Student: Which surface does this nanobody cover on its target, a DUF2606 domain-containing protein from the Bacillus cereus group?

The target sequence is MSSCIANNEENASKVGNPITFYVQNKEKQPIKDFEIMLIKDESPGPSKEIVISIGKTNQEGKFIWETPRKGKYIILLPNNEKKAIVINDRNIAELITINVN

The starting binder is EVQLVESGGGQVETGGSLRLSCQASGSISSLLAMAWFRQRPGKEREFVATIFRLAGLTTYGSSVKGRFTISRDNAKSTVYLQMNSLKPEDTAVYYCYAKSSVGDSWGQGTQVTVSS

Tutor: It covers a strand surface bearing the target's T20, Y22, K62, I64 and L95, plus nearby loop residues including P18, E66 and I92 to E94. Numbering is sequential along each chain, with no antibody scheme. All structures and binding effects here are computed, not measured. Each trial is compared with the template, the best design so far.

Student: Does F52L+L57I weaken binding?

Tutor: Yes, severely, in the prediction. Both positions are in the binder's CDR2, where F52 rests against the target's T20, A93, E94 and L95, and L57 against Y22, K62 and L95. The variant has no reliable pose. Hydrophobicity alone seems insufficient, though either mutation could be responsible.

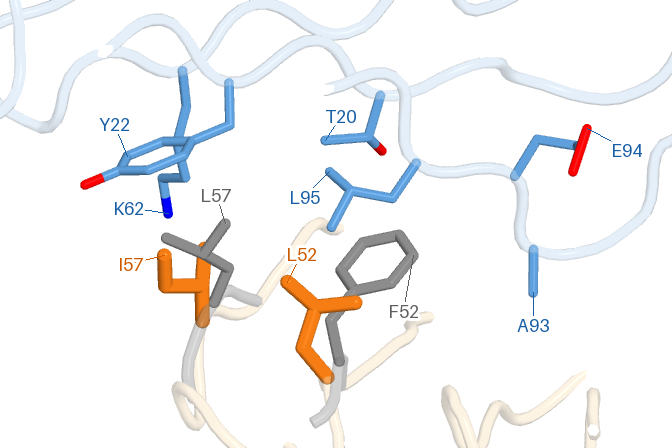
F52L+L57I laid onto the template's pose near T20, Y22, K62 and L95, with old side chains gray, new ones orange and target residues blue. Each close-up shows one of several predicted models, with close polar atoms joined by dashes; the description keeps to bonds found in a majority of the models.

Student: Any binding penalty from F52D?

Tutor: Yes, a large predicted penalty. No convincing complex forms. Aspartate probably fails to replace the ring's packing, and it brings a negative charge near the target's E94.

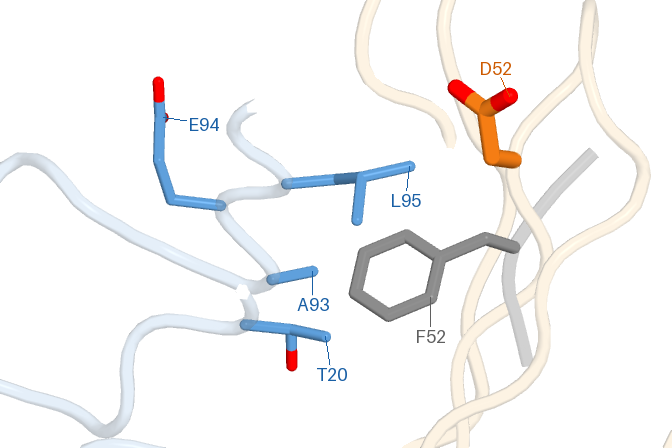
F52D with the target's T20, A93, E94 and L95.

Student: Does A55L weaken or strengthen the association?

Tutor: It is predicted to strengthen it. The CDR2 alanine has no consistent contact, whereas leucine reaches the target's Y22, plausibly burying some of that ring. This variant becomes the template.

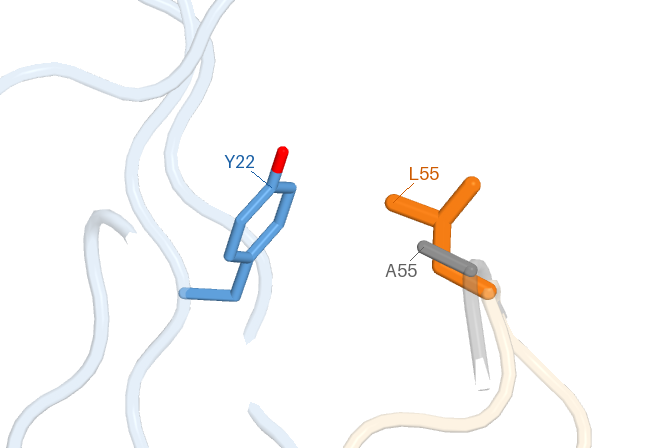
A55L with the target's Y22.

Student: If the binder carried L55A+Y97Q, would binding get stronger?

Tutor: No, it is expected to weaken sharply. The variant gives up L55, which touches Y22, and the CDR3 tyrosine that lies against the target's I92 and A93, and its pose is uncertain. Since the starting design docks with A55, suspicion falls on glutamine, perhaps too polar for that spot.

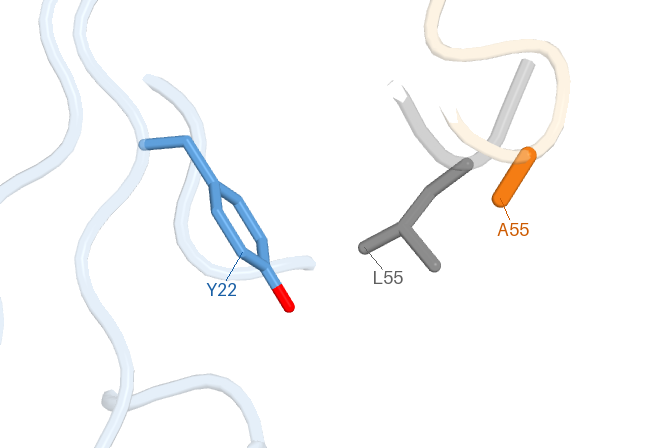
L55A laid onto the template's pose beside the target's Y22.

Student: After L57F+Y97R, does the binder hold on more or less avidly?

Tutor: Far less avidly, the prediction suggests. There is no dependable pose to inspect. Phenylalanine might crowd the target's Y22 and K62, or arginine's charge might suit I92 poorly, but the effects cannot be separated.

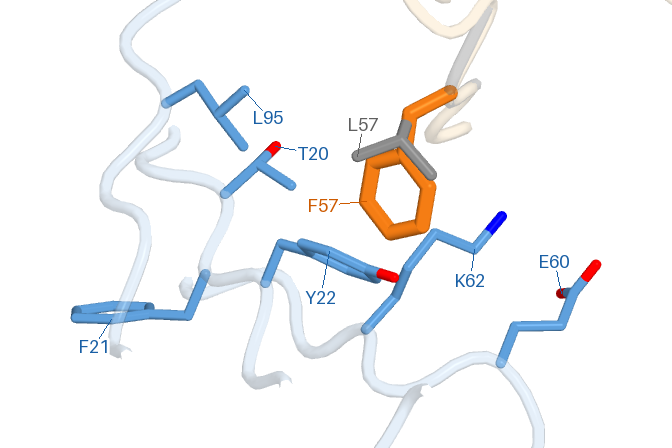
L57F laid onto the template's pose near the target's Y22, K62 and L95.

Student: Quick sanity check on L54W+L55M: gain, loss, or wash?

Tutor: A predicted loss. In CDR2, tryptophan keeps L54's contact with the target's L95 and adds Y22, while methionine still meets Y22 as L55 does. The contacts don't explain the decline.

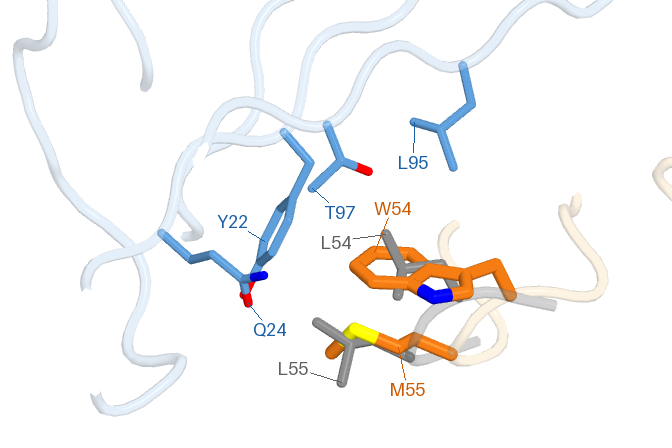
L54W+L55M with the target's Y22, Q24, L95 and T97.

Student: Does Y97G+S105N weaken binding?

Tutor: No, it strengthens modelled binding. Glycine only grazes the target's I92, where tyrosine lay against I92 and A93. N105, also in CDR3, brushes I92, whereas serine had no stable contact. The binder's K99 loses its hydrogen bond to the I92 backbone, but its D104 now meets I92 and its framework F37 reaches N17. Removing the ring may let neighbours settle closer, though neither mutation can be credited alone. Both enter the template.

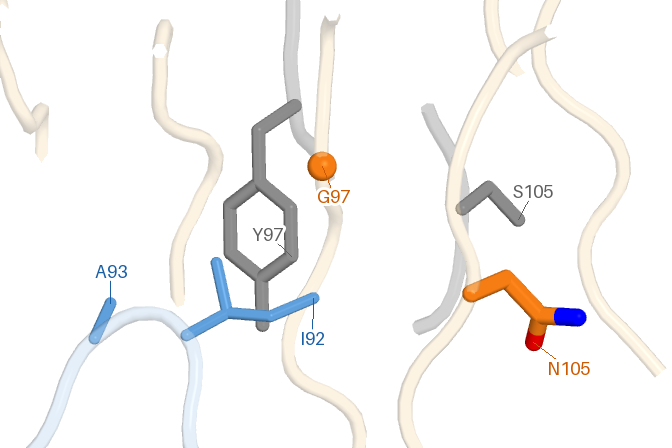
Y97G+S105N with the target's I92 and A93.

Student: Any binding penalty from D104Y?

Tutor: None; it's a predicted bonus. The CDR3 aspartate only leans on the target's I92. Tyrosine keeps that contact, rests against N91 and hydrogen bonds to N91 and E94, while the binder's K99 gains packing against E94. A ring with a hydroxyl seems suited to this partly greasy, partly polar loop, and removing a negative charge near E94 may help. Y104 joins the template.

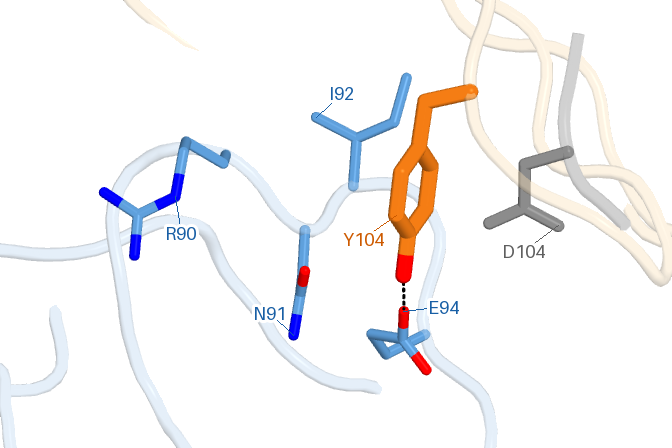
D104Y with the target's R90, N91, I92 and E94.

Student: Does L55V+Y104D weaken or strengthen the association?

Tutor: It greatly weakens it, by the prediction. Valine, apparently too short, loses the target's Y22, and aspartate keeps I92 but forfeits the hydrogen bonds to N91 and E94. Elsewhere, the binder's F37 trades I92 for P18, and its framework E44 loses a hydrogen bond to S13. Both mutations remove contacts from earlier gains, so both may contribute.

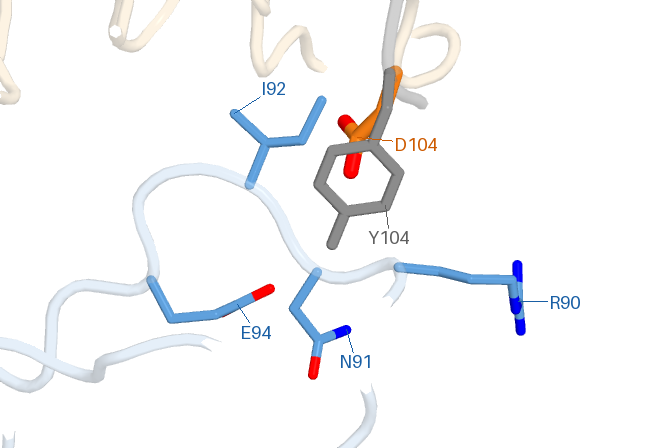
Y104D with the target's R90, N91, I92 and E94.

Student: If the binder carried F52R, would binding get stronger?

Tutor: No, predicted binding would weaken drastically. No trustworthy pose remains. Arginine could in principle pair with the target's E94, but as with aspartate, a charged group seems a poor substitute for a ring against A93 and L95.

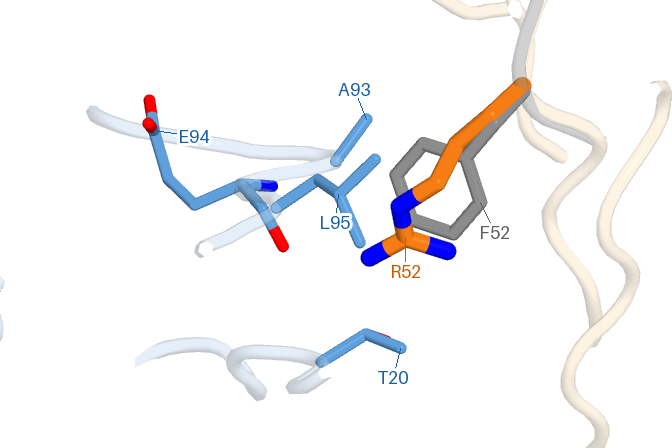
F52R laid onto the template's pose near the target's T20, A93, E94 and L95.

Student: After G97W, does the binder hold on more or less avidly?

Tutor: Much less avidly, it seems from the prediction. Glycine just skims the target's I92, and with tryptophan the complex cannot be placed confidently. Tyrosine fits here in earlier templates, so rings are not excluded outright, but this larger one may lack room, especially with Y104 also against I92.

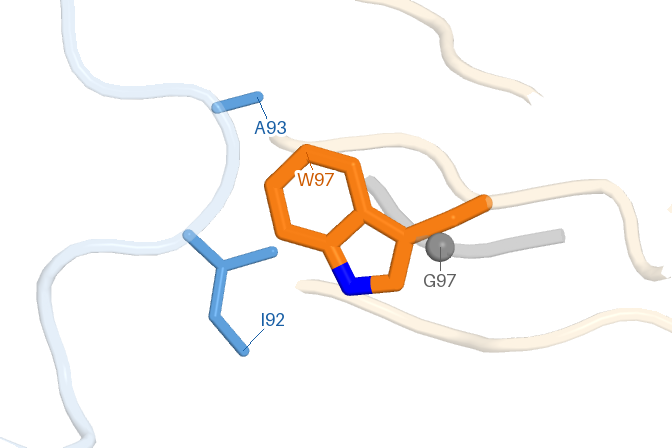
G97W with the target's I92 and A93.

Student: Quick sanity check on F52H+L54P: gain, loss, or wash?

Tutor: A heavy computed loss. Histidine retains the target's L95 but lets go of T20, A93 and E94, and proline loses L54's hold on L95. The binder's F37 and K99 slip off I92 and A93, respectively. Its L57 regains L95 and its T59 hydrogen bonds to T20, without rescuing the result. A smaller, more polar ring or a proline-distorted loop could be the cause.

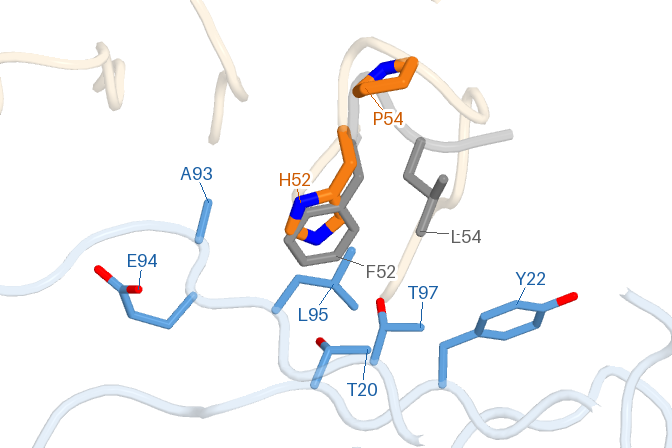
F52H+L54P with the target's T20, Y22, A93, E94 and L95.

Student: Does L55H+L57K weaken binding?

Tutor: Yes, predicted binding falls steeply. Both leucines rest on the target's Y22, with L57 also against K62, and the variant finds no credible pose. Polar replacements probably cover Y22 poorly, and lysine may repel K62, but their shares are unknown.

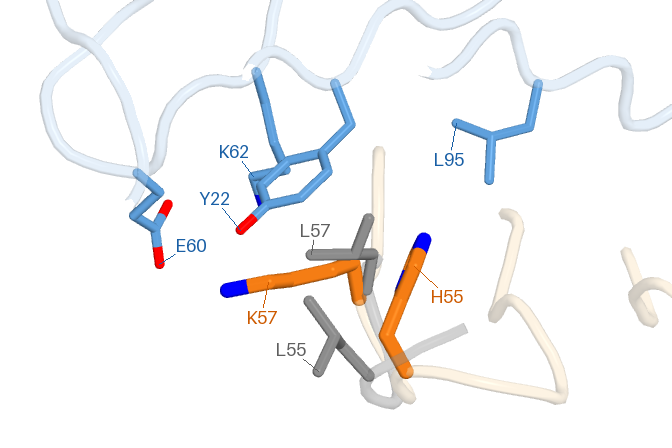
L55H+L57K laid onto the template's pose near the target's Y22, E60, K62 and L95.

Student: Any binding penalty from Y104I?

Tutor: Yes, a large one is predicted. Isoleucine still touches the target's I92 but loses N91 and E94. The pose shifts: the binder's L54 gains Y22, while E44 loses its bond to S13 and K99 its packing against E94. Aspartate also reaches only I92, so tyrosine's advantage likely lies in its reach and hydrogen bonding.

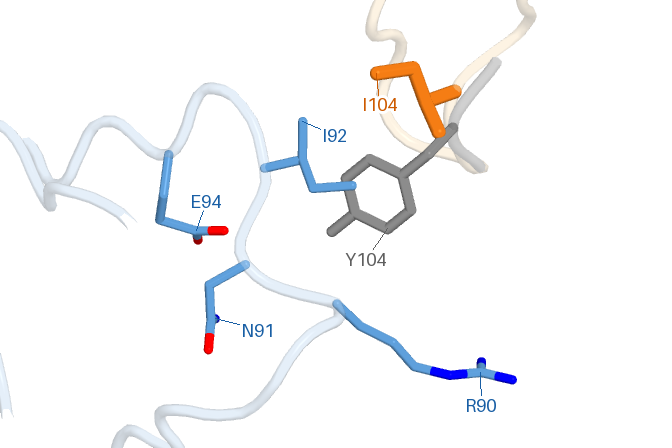
Y104I with the target's R90, N91, I92 and E94.

Student: Does L57V weaken or strengthen the association?

Tutor: It weakens the modelled association substantially. Valine keeps the target's K62 but no longer reaches Y22, and the distant bond from the binder's E44 to S13 disappears. Leucine's length and shape appear to matter for bridging Y22 and K62.

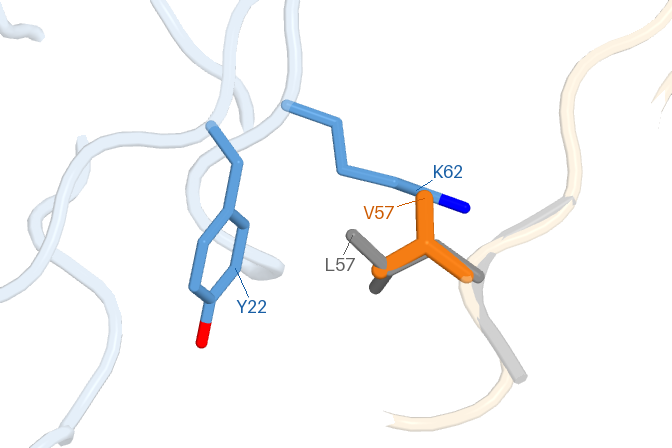
L57V with the target's Y22 and K62.

Student: If the binder carried T59F, would binding get stronger?

Tutor: No, predicted binding would stay about the same. This CDR2 threonine lies against the target's T20 and I64. Phenylalanine keeps both and adds K62, F63 and L95, but the binder's F52 loses T20, which may offset the additions. The template keeps T59.

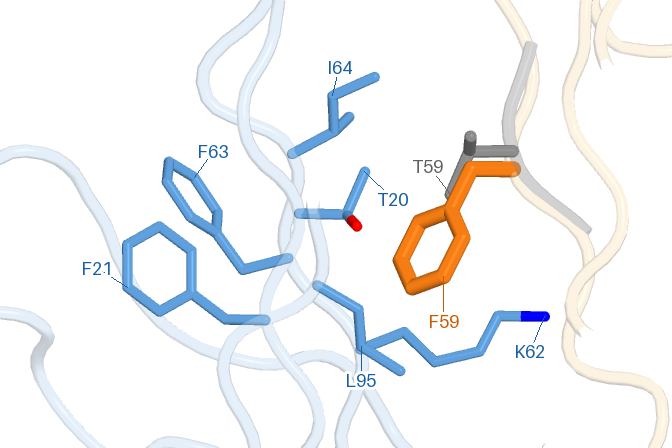
T59F with the target's T20, K62, F63, I64 and L95.

Student: After F52H+Y104D, does the binder hold on more or less avidly?

Tutor: Far less avidly, according to the prediction. Histidine holds the target's A93 and L95 but misses T20 and E94, while aspartate drops the bonds to N91 and E94. The binder's F37 leaves I92, K99 swaps A93 for I92, and E44 loses its bond to S13. Reverting Y104 undoes a gain, so histidine cannot take all the blame.

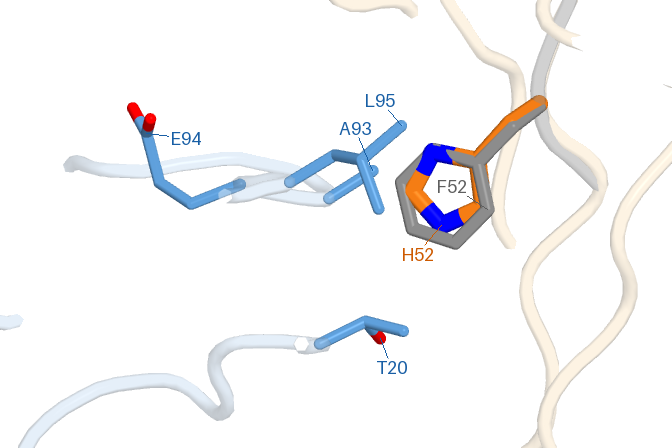
F52H with the target's T20, A93, E94 and L95.

Student: Which design comes out best overall?

Tutor: The one carrying A55L+Y97G+D104Y+S105N. It is predicted to bind far better than the starting design, with a confidently modelled interface.

Its sequence is EVQLVESGGGQVETGGSLRLSCQASGSISSLLAMAWFRQRPGKEREFVATIFRLLGLTTYGSSVKGRFTISRDNAKSTVYLQMNSLKPEDTAVYYCGAKSSVGYNWGQGTQVTVSS

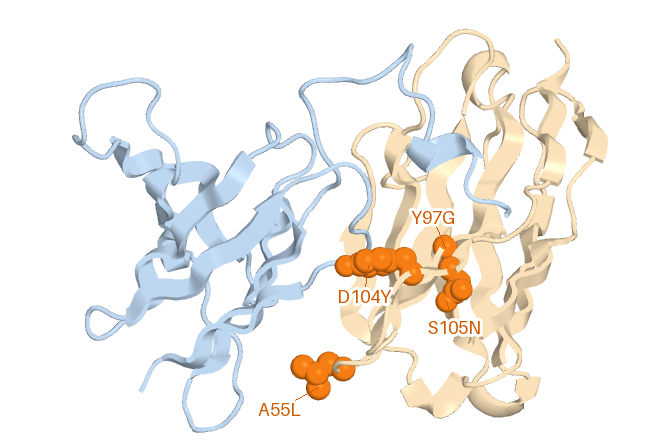
The final complex, with the target pale blue, the binder pale orange and side chains that differ from the start as orange spheres.

Student: So what does this target want from a binder?

Tutor: The predictions favor a hydrophobic CDR2, with phenylalanine at 52 against the target's T20, A93, E94 and L95, and leucines at 54, 55 and 57 covering L95, Y22 and K62. Position 59 accepts threonine or phenylalanine. In CDR3, they favor tyrosine at 104, hydrogen bonding to N91 and E94, and glycine at 97 together with asparagine at 105.

Other binder contacts are present but untested, including K99's salt bridge with the target's E94, F37 and W106 against I92, F47 against P18 and I64, and hydrogen bonds from E44 to S13, T58 to K62 and S62 to E66.

The predictions argue against charge at 52, shortening 57 to valine, tryptophan at 97, and aspartate or isoleucine at 104. Polar replacements for the CDR2 leucines also look risky, though they appear only in combination. Around the target's Y22 and I92, a close fit seems to count for more than added bulk.